Side-chain changes in a nanobody designed against a Zymomonas mobilis nitroreductase

A site built largely from loops asks a binder to satisfy exposed backbone groups and charged side chains while covering the small nonpolar patches between them. The putative NAD(P)H nitroreductase of Zymomonas mobilis poses this problem, with acidic loops lying beside helices that carry lysines.

Target sequence: MLNDYSTAKKLLATRRSGKASQLEAPGPSETDLLWILEIAMRVPDHGKLAPWRFFIVGKKERSALNALFEAALKAEKPNADKKNYEKMNKLAHSAPCLVVVLAKVDKKSSVPIFEQHLSAGAACMNLLLAAHSLGFVGNWLTGWAAFSPTVIKSFGGEEGDLIAGFIFLGTEEKDIEERKRPDVKDIVHKWKSKNKE

Starting nanobody (VHH) sequence: QVQLVESGGGLVQAGGSLRLSCAASGFTLSKFAGYWYRQAPGKEREWVAAISSSGRKTRYADSVKGRFTISRDNAKNTVYLQMNSLKPEDTAVYYCNVERVLKGGEDEDYWGQGTQVTVSA

This is the structural model for those sequences.
């Protein structure tokens, strides 16, 4: 059984993302969403820099988000075609809930920017786990828009900042199919020191 | 003409029960998620319960878990809220809301006018 949130162990073993375009109402209530975001911050954070910002894109703002994506395409991708614009429109209007996660780096800190980005990625994953623990289904997307300087600037980003994810949340009415997972023997290795060989 | 009409409100003593109904006319509820909200005098409207379009997924605010049950009958184009073990704190105007996400456009949602629930000590 996928997305079994009855215990932490079952959730971690069975969690499966939905597709943003197939997530339907209901989304999380305002109270549930704030709880989800509070839990999302509960991640490793070297130097306590909090290098992440969460932006809730309300349903009334989705047309403005699409206009932002179109402006970014016009400015940054002169060869964009009708399919590129349609893809961005679908992204902007998917799901009853959208959270944009900005990786807001502190370039003055001695903590490497790489570790700050890892912390933002951890926050994205923990956001999904919190949402799934309440019975919602999520989908974490990036794509071209997450790397657009125009889009990043609109979410308060500066040079060096990135959008870590567009996190879509909602209800999945259809049963979700399991994804084939890599073989453990190809991924898990015992490390050996050269001193024995 | 599109309408949502709530009914079933009234005055009840603490510990009692009421069943609210929300009937849709002019459109089909089967594609919409259903919601109940409530608003006490001088307070902001708060979410109470939600149900998915198929009825398979339900959710509740912590303050009502175990006492309230949201349900739907798509054949009757109606969403329900069964309220048991009522408390004076449950006194409010209760609003029905339905919503669906539309791809490539703004979400479609509708609200009822509300029904008064008064719980006496």

Every structure and binding outcome here comes from computation, and none is measured. Residues are numbered sequentially along each chain, without an antibody numbering scheme.

In the starting model, binder A33, Y35 and A50 gather around target P26, while CDR2 serines S52, S53 and S54 hydrogen-bond to target E173. Binder R59 pairs with target D32. In CDR3, V101 rests on target A95 and P96, and E99, D107 and D109 surround target K59. Each mutant is made from the best design so far, and its changes are carried forward only if it improves on that design.

According to the prediction, the L102F and G104D mutant binds the target less well than the starting design. In CDR3, L102 only grazes target H93, and phenylalanine does no more. G104 lightly touches target N89 and H93, whereas aspartate finds no steady partner. The loop may miss the flexibility of glycine, but the two changes cannot be separated.

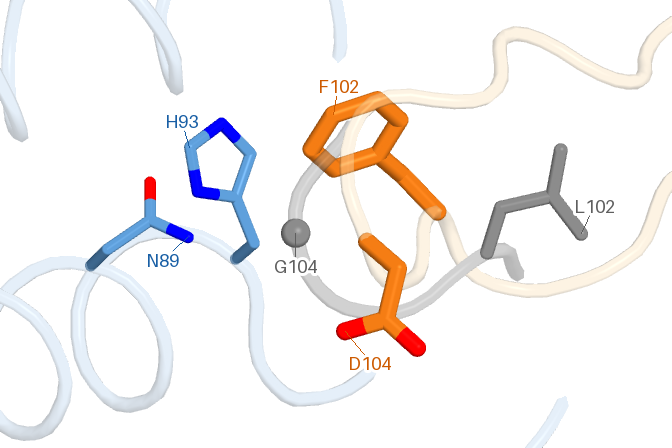
L102F and G104D near target N89 and H93, with old side chains in gray, new ones in orange and target residues in blue. Here and below, any dashes link polar atoms that lie close in one sampled model; a bond that most other predictions lack is treated as absent in the text.

Computed against the starting design, Y35F with A50F is strongly negative for binding. Framework Y35 and CDR2 A50 both lie against target P26, and the mutant cannot be placed on the target with confidence. A phenyl ring added at position 50 plausibly crowds the proline, although loss of the tyrosine hydroxyl may also matter.

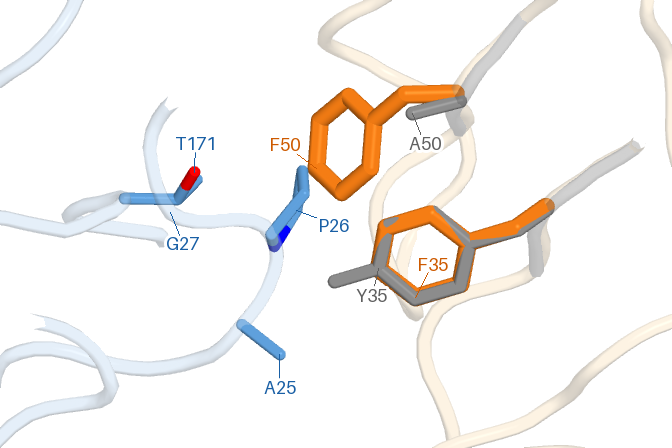
Y35F and A50F, laid onto the earlier design's pose, with target A25, P26, G27 and T171.

S53Y registers as essentially no change in predicted binding. The CDR2 serine hydrogen-bonds to target E173 through both side chain and backbone, while tyrosine leans against that glutamate instead. The new packing may roughly repay the lost bonds, and serine stays.

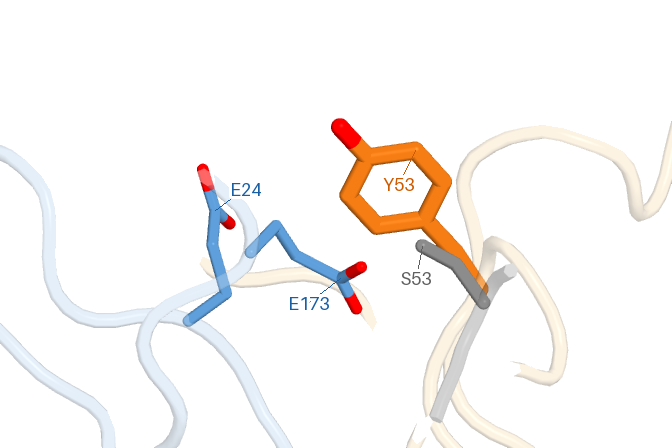
S53Y beside target E24 and E173.

The prediction has the A33M mutant binding far less well than the starting design. In CDR1, the methyl group of A33 fits against target A25 and P26, and with methionine no reliable binding arrangement emerges. The target loop probably approaches too closely here to admit a long side chain, even a flexible, nonpolar one.

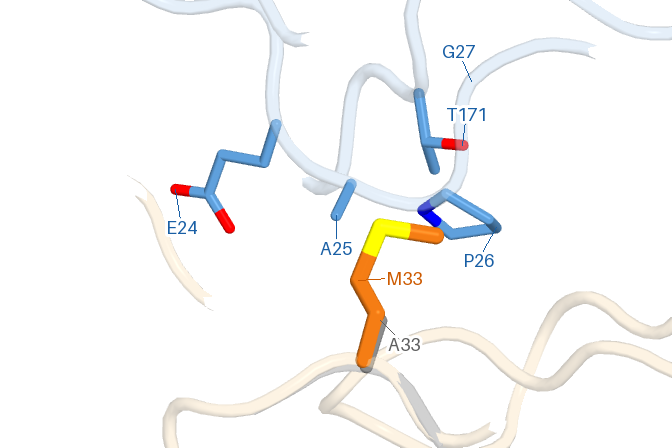
A33M, laid onto the earlier design's pose, with target E24, A25, P26, G27 and T171.

For I51F, the computed outcome is negative for binding. This CDR2 residue only brushes target P26 before and after, but its neighbours change partners. Binder S52, S53 and S54 each lose a hydrogen bond to target E173, while S52 gains one to target E24 and S53 engages target E24 and the A25 backbone. The bulkier ring seems to shift CDR2 into a less favorable arrangement.

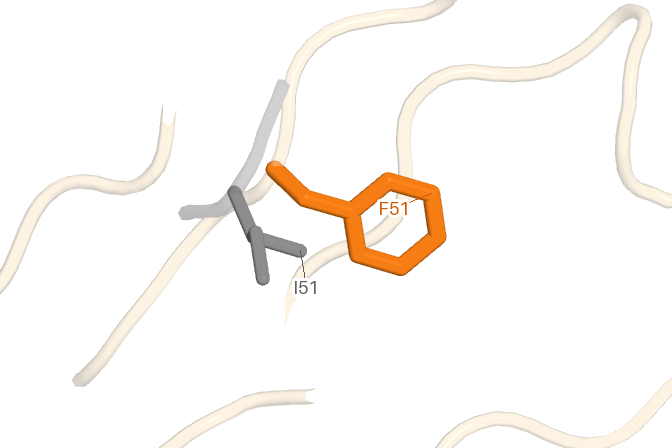
I51F, with no target residue close enough to be drawn.

D107T is a large predicted regression from the starting design. The CDR3 aspartate lies against target K59, and the threonine mutant has no dependable pose. Threonine removes a negative charge near the lysine and adds a branch next to the backbone, either of which could unsettle this part of the loop.

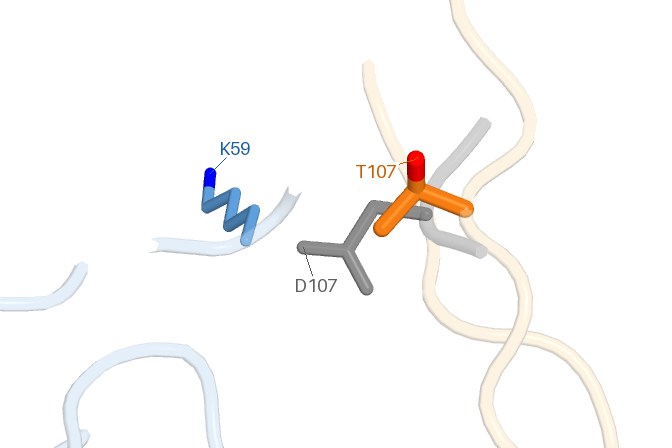
D107T with target K59.

According to the model, the V101Y mutant binds less well than the starting design. Valine in CDR3 covers target A95 and P96. Tyrosine keeps both, reaches target E24 and A25, and hydrogen-bonds to the A25 backbone. These added contacts do not explain the decline, though fitting so large a ring may impose strain.

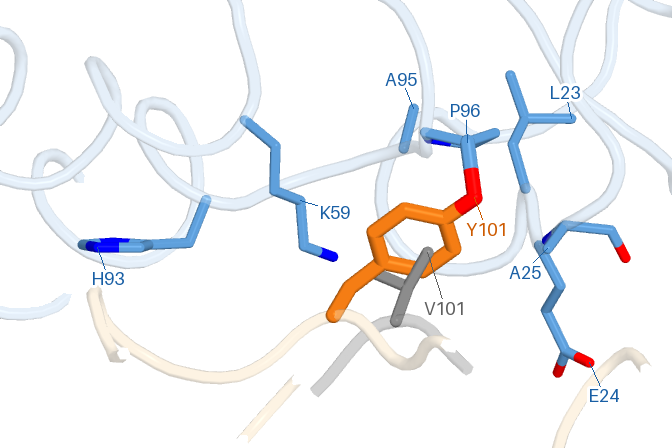
V101Y among target E24, A25, K59, H93, A95 and P96.

Computed against the starting design, S53R with K57Y is positive for binding. In CDR2, arginine gives up the serine's side-chain hydrogen bond to target E173 but keeps the backbone one, lies along target E24 and E173, and forms a salt bridge with E24. Tyrosine preserves the lysine's contact with target T171 and extends it to E173. A cation between two glutamates and a ring against a loop are both plausible gains, and this mutant does not separate them. Both changes are carried forward.

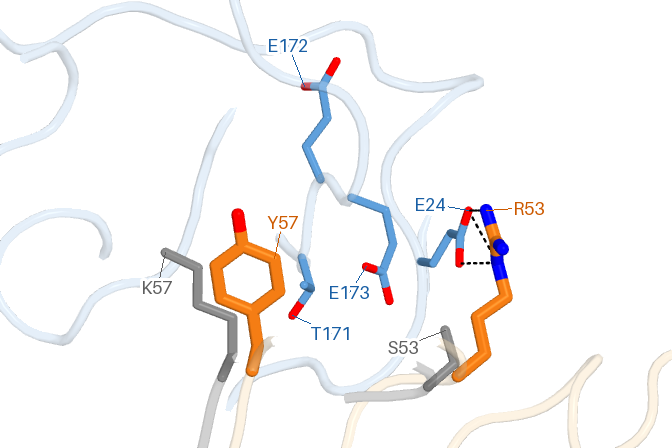
S53R and K57Y with target E24, T171, E172 and E173.

A50P with I51L is a predicted regression from this new best design. Proline still meets target P26, as alanine does, while leucine loses the isoleucine's faint touch on it. Binder R53 stops packing against target E24, although binder R59 gains contact with target L134. Proline restricts the backbone and removes an amide hydrogen, and leucine branches differently from isoleucine, so either could distort the start of CDR2.

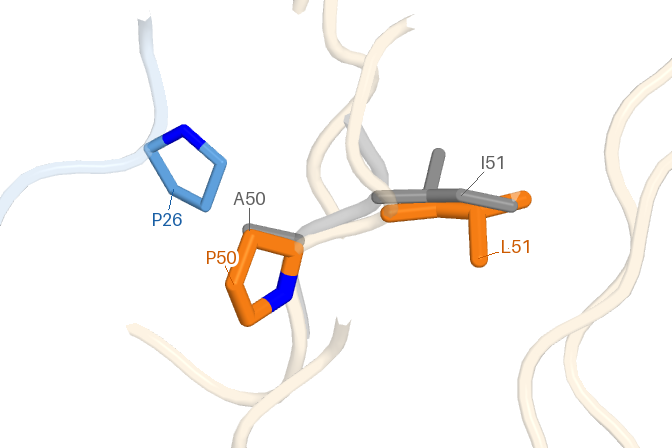
A50P and I51L beside target P26.

The K103S and E106P mutant is predicted to bind better than the best design so far. In that design neither CDR3 residue has a steady partner, whereas S103 now sits against target K90 and P106 against target H93. Binder Y57 gains a hydrogen bond to the target E172 backbone, and binder E99 and V101 pick up packing on target A25 and A95, respectively, while D107 loses its packing on target K59. Proline may shape the loop, and serine avoids placing a positive charge near K90. The pair is kept, with neither change singled out.

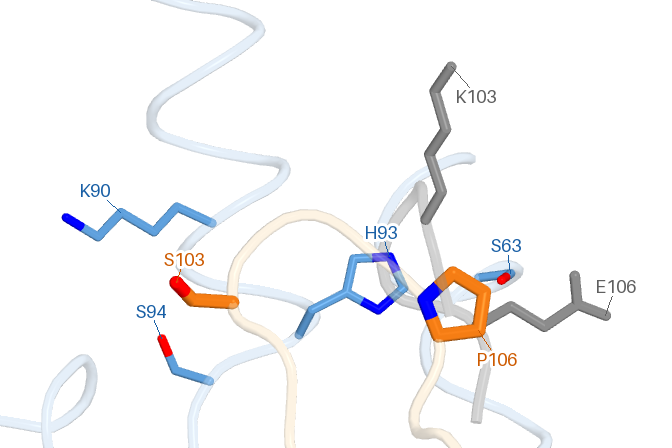
K103S and E106P with target K90, H93 and S94, the old binder laid onto the new pose.

For A50V with S52T, the computed comparison with the best design so far is negative for binding. Both CDR2 positions keep their roles, valine against target P26 and threonine hydrogen-bonded to target E173. Nearby, however, binder R53 loses packing on target E24, S54 its backbone bond to E173, and Y57 its packing on target T171. The added branching may push the loop slightly out of place.

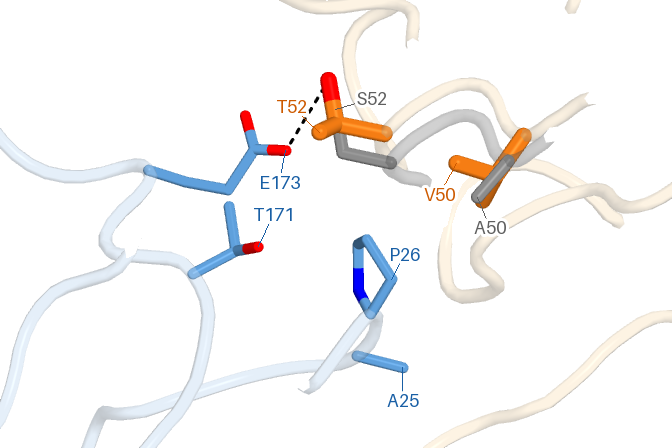
A50V and S52T with target A25, P26, T171 and E173.

R53E with S54N marks a large regression in predicted binding. Beforehand, binder R53 forms a salt bridge with target E24 and S54 hydrogen-bonds to target E173, but the mutant cannot be positioned reliably. Repulsion of the new glutamate by these two acids is a likely cause, and asparagine may also disturb the bonds that serine makes.

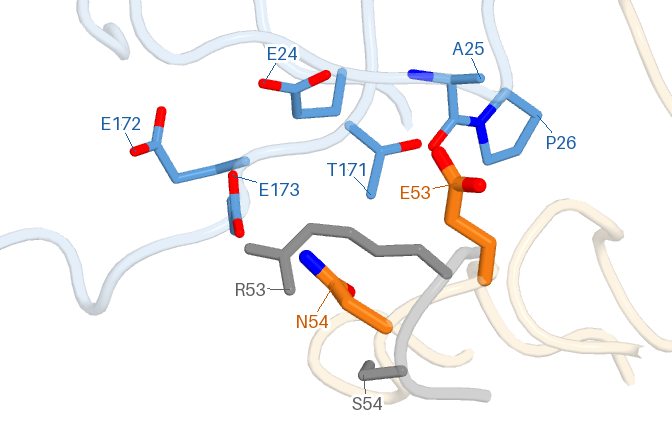
R53E and S54N with target E24, A25, P26, T171, E172 and E173.

According to the prediction, the R53S and G105E mutant binds about as well as the best design so far. Serine replaces the arginine's salt bridge and packing with hydrogen bonds to target E24 and E173. In CDR3, glutamate loses the glycine's backbone bond to target H93 and only skims that residue, but binder G104 now bonds to the H93 backbone, and S103 reaches target S21 and S94. Losses and gains appear to balance, suggesting that arginine is not indispensable at position 53. Neither change is kept.

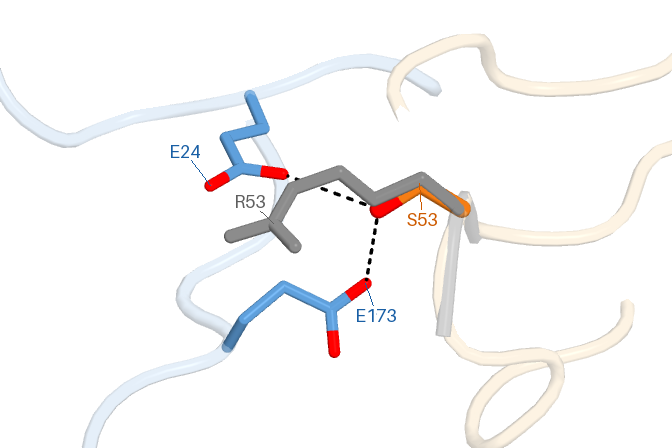
R53S with target E24 and E173.

Computed against the best design so far, R59W is positive for binding. The CDR2 arginine forms a salt bridge with target D32, hydrogen-bonds to the target L134 backbone and touches target F136. Tryptophan gives up the salt bridge, keeps the hydrogen bond, and spreads over target P26, G135, F136 and T171. Binder A33 also gains contact with P26, while Y57 loses its bond to target E172. The indole probably suits this patch because it combines a broad nonpolar face with a hydrogen-bond donor. The change is carried forward.

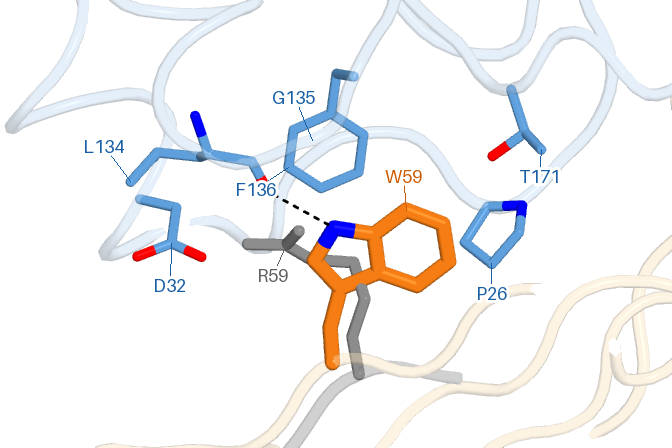
R59W among target P26, D32, L134, G135, F136 and T171.

S52K with E99R is a large predicted step back from the best design so far. Binder S52 hydrogen-bonds to target E173, and E99 lies against target A25 while pairing with target K59. The mutant yields no trustworthy pose. Arginine would face a like charge in K59, and lysine, although complementary to E173, may be too long for the serine's place. Either could be responsible.

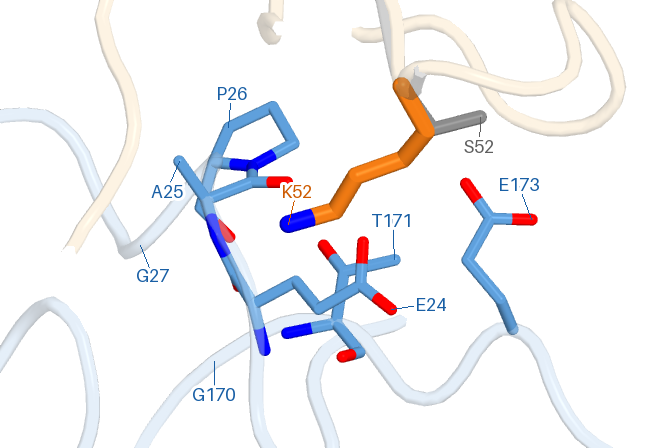
S52K, laid onto the earlier design's pose, with target E24, A25, P26, T171 and E173.

The D107E mutant is expected to bind much like the best design so far. Aspartate here forms a salt bridge with target K59, whereas glutamate has no steady contact, and binder L102 gains one with target Q22. Taken with the earlier threonine mutant, this hints that a negative charge or the absence of a branch near the backbone matters more than the salt bridge itself, although the two mutants have different backgrounds. Aspartate stays.

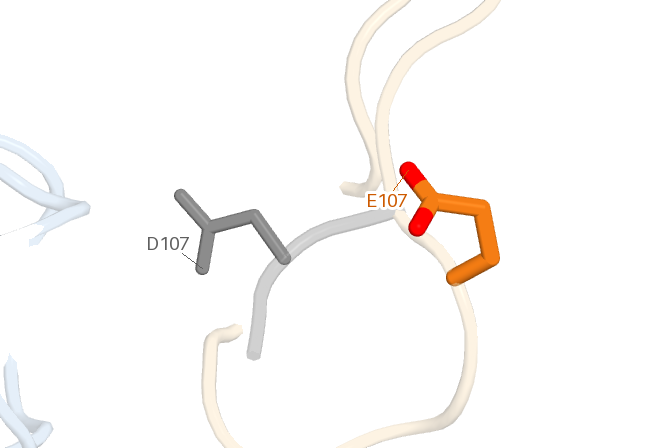
D107E, the old binder laid onto the new pose, with no target residue close enough to be drawn.

The best design overall carries S53R, K57Y, R59W, K103S and E106P. It is predicted to bind far better than the starting design, and its interface is modelled with confidence.

Final sequence: QVQLVESGGGLVQAGGSLRLSCAASGFTLSKFAGYWYRQAPGKEREWVAAISRSGRYTWYADSVKGRFTISRDNAKNTVYLQMNSLKPEDTAVYYCNVERVLSGGPDEDYWGQGTQVTVSA

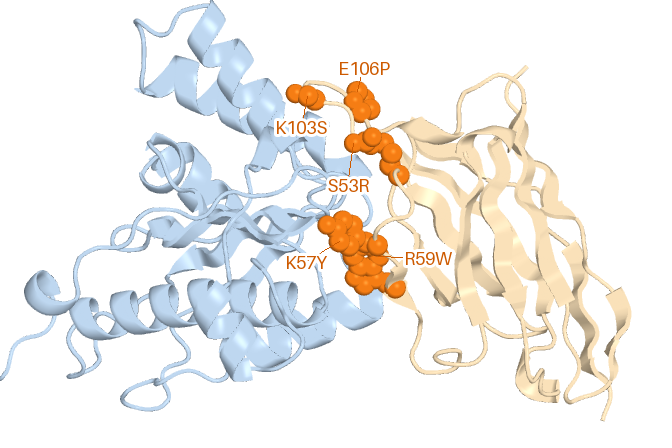
The whole final complex, with the target in pale blue, the binder in pale orange and side chains that differ from the start as orange spheres.

The predictions favor a binder that closes snugly around target A25 and P26, with small residues at binder positions 33 and 50, Y35 alongside, and a tryptophan at 59 that offers both packing and a hydrogen bond to the target backbone. Facing target E24, T171 and E173, they favor serines at 52 and 54 and the pairing of R53 with Y57, although position 53 also tolerates neutral residues. In CDR3, they favor a compact valine at 101 against target A95 and P96, acidic residues at 99 and 107 near target K59, and S103 together with P106, though these last two hold no steady contact in the final model.

The predictions disfavor added bulk at binder positions 33, 51 and 101, and threonine at 107. Less certainly, because the evidence comes from paired changes, they also disfavor anything larger than alanine at 50, an acid at 53 facing the target's glutamates, and a base at 99 facing its lysine.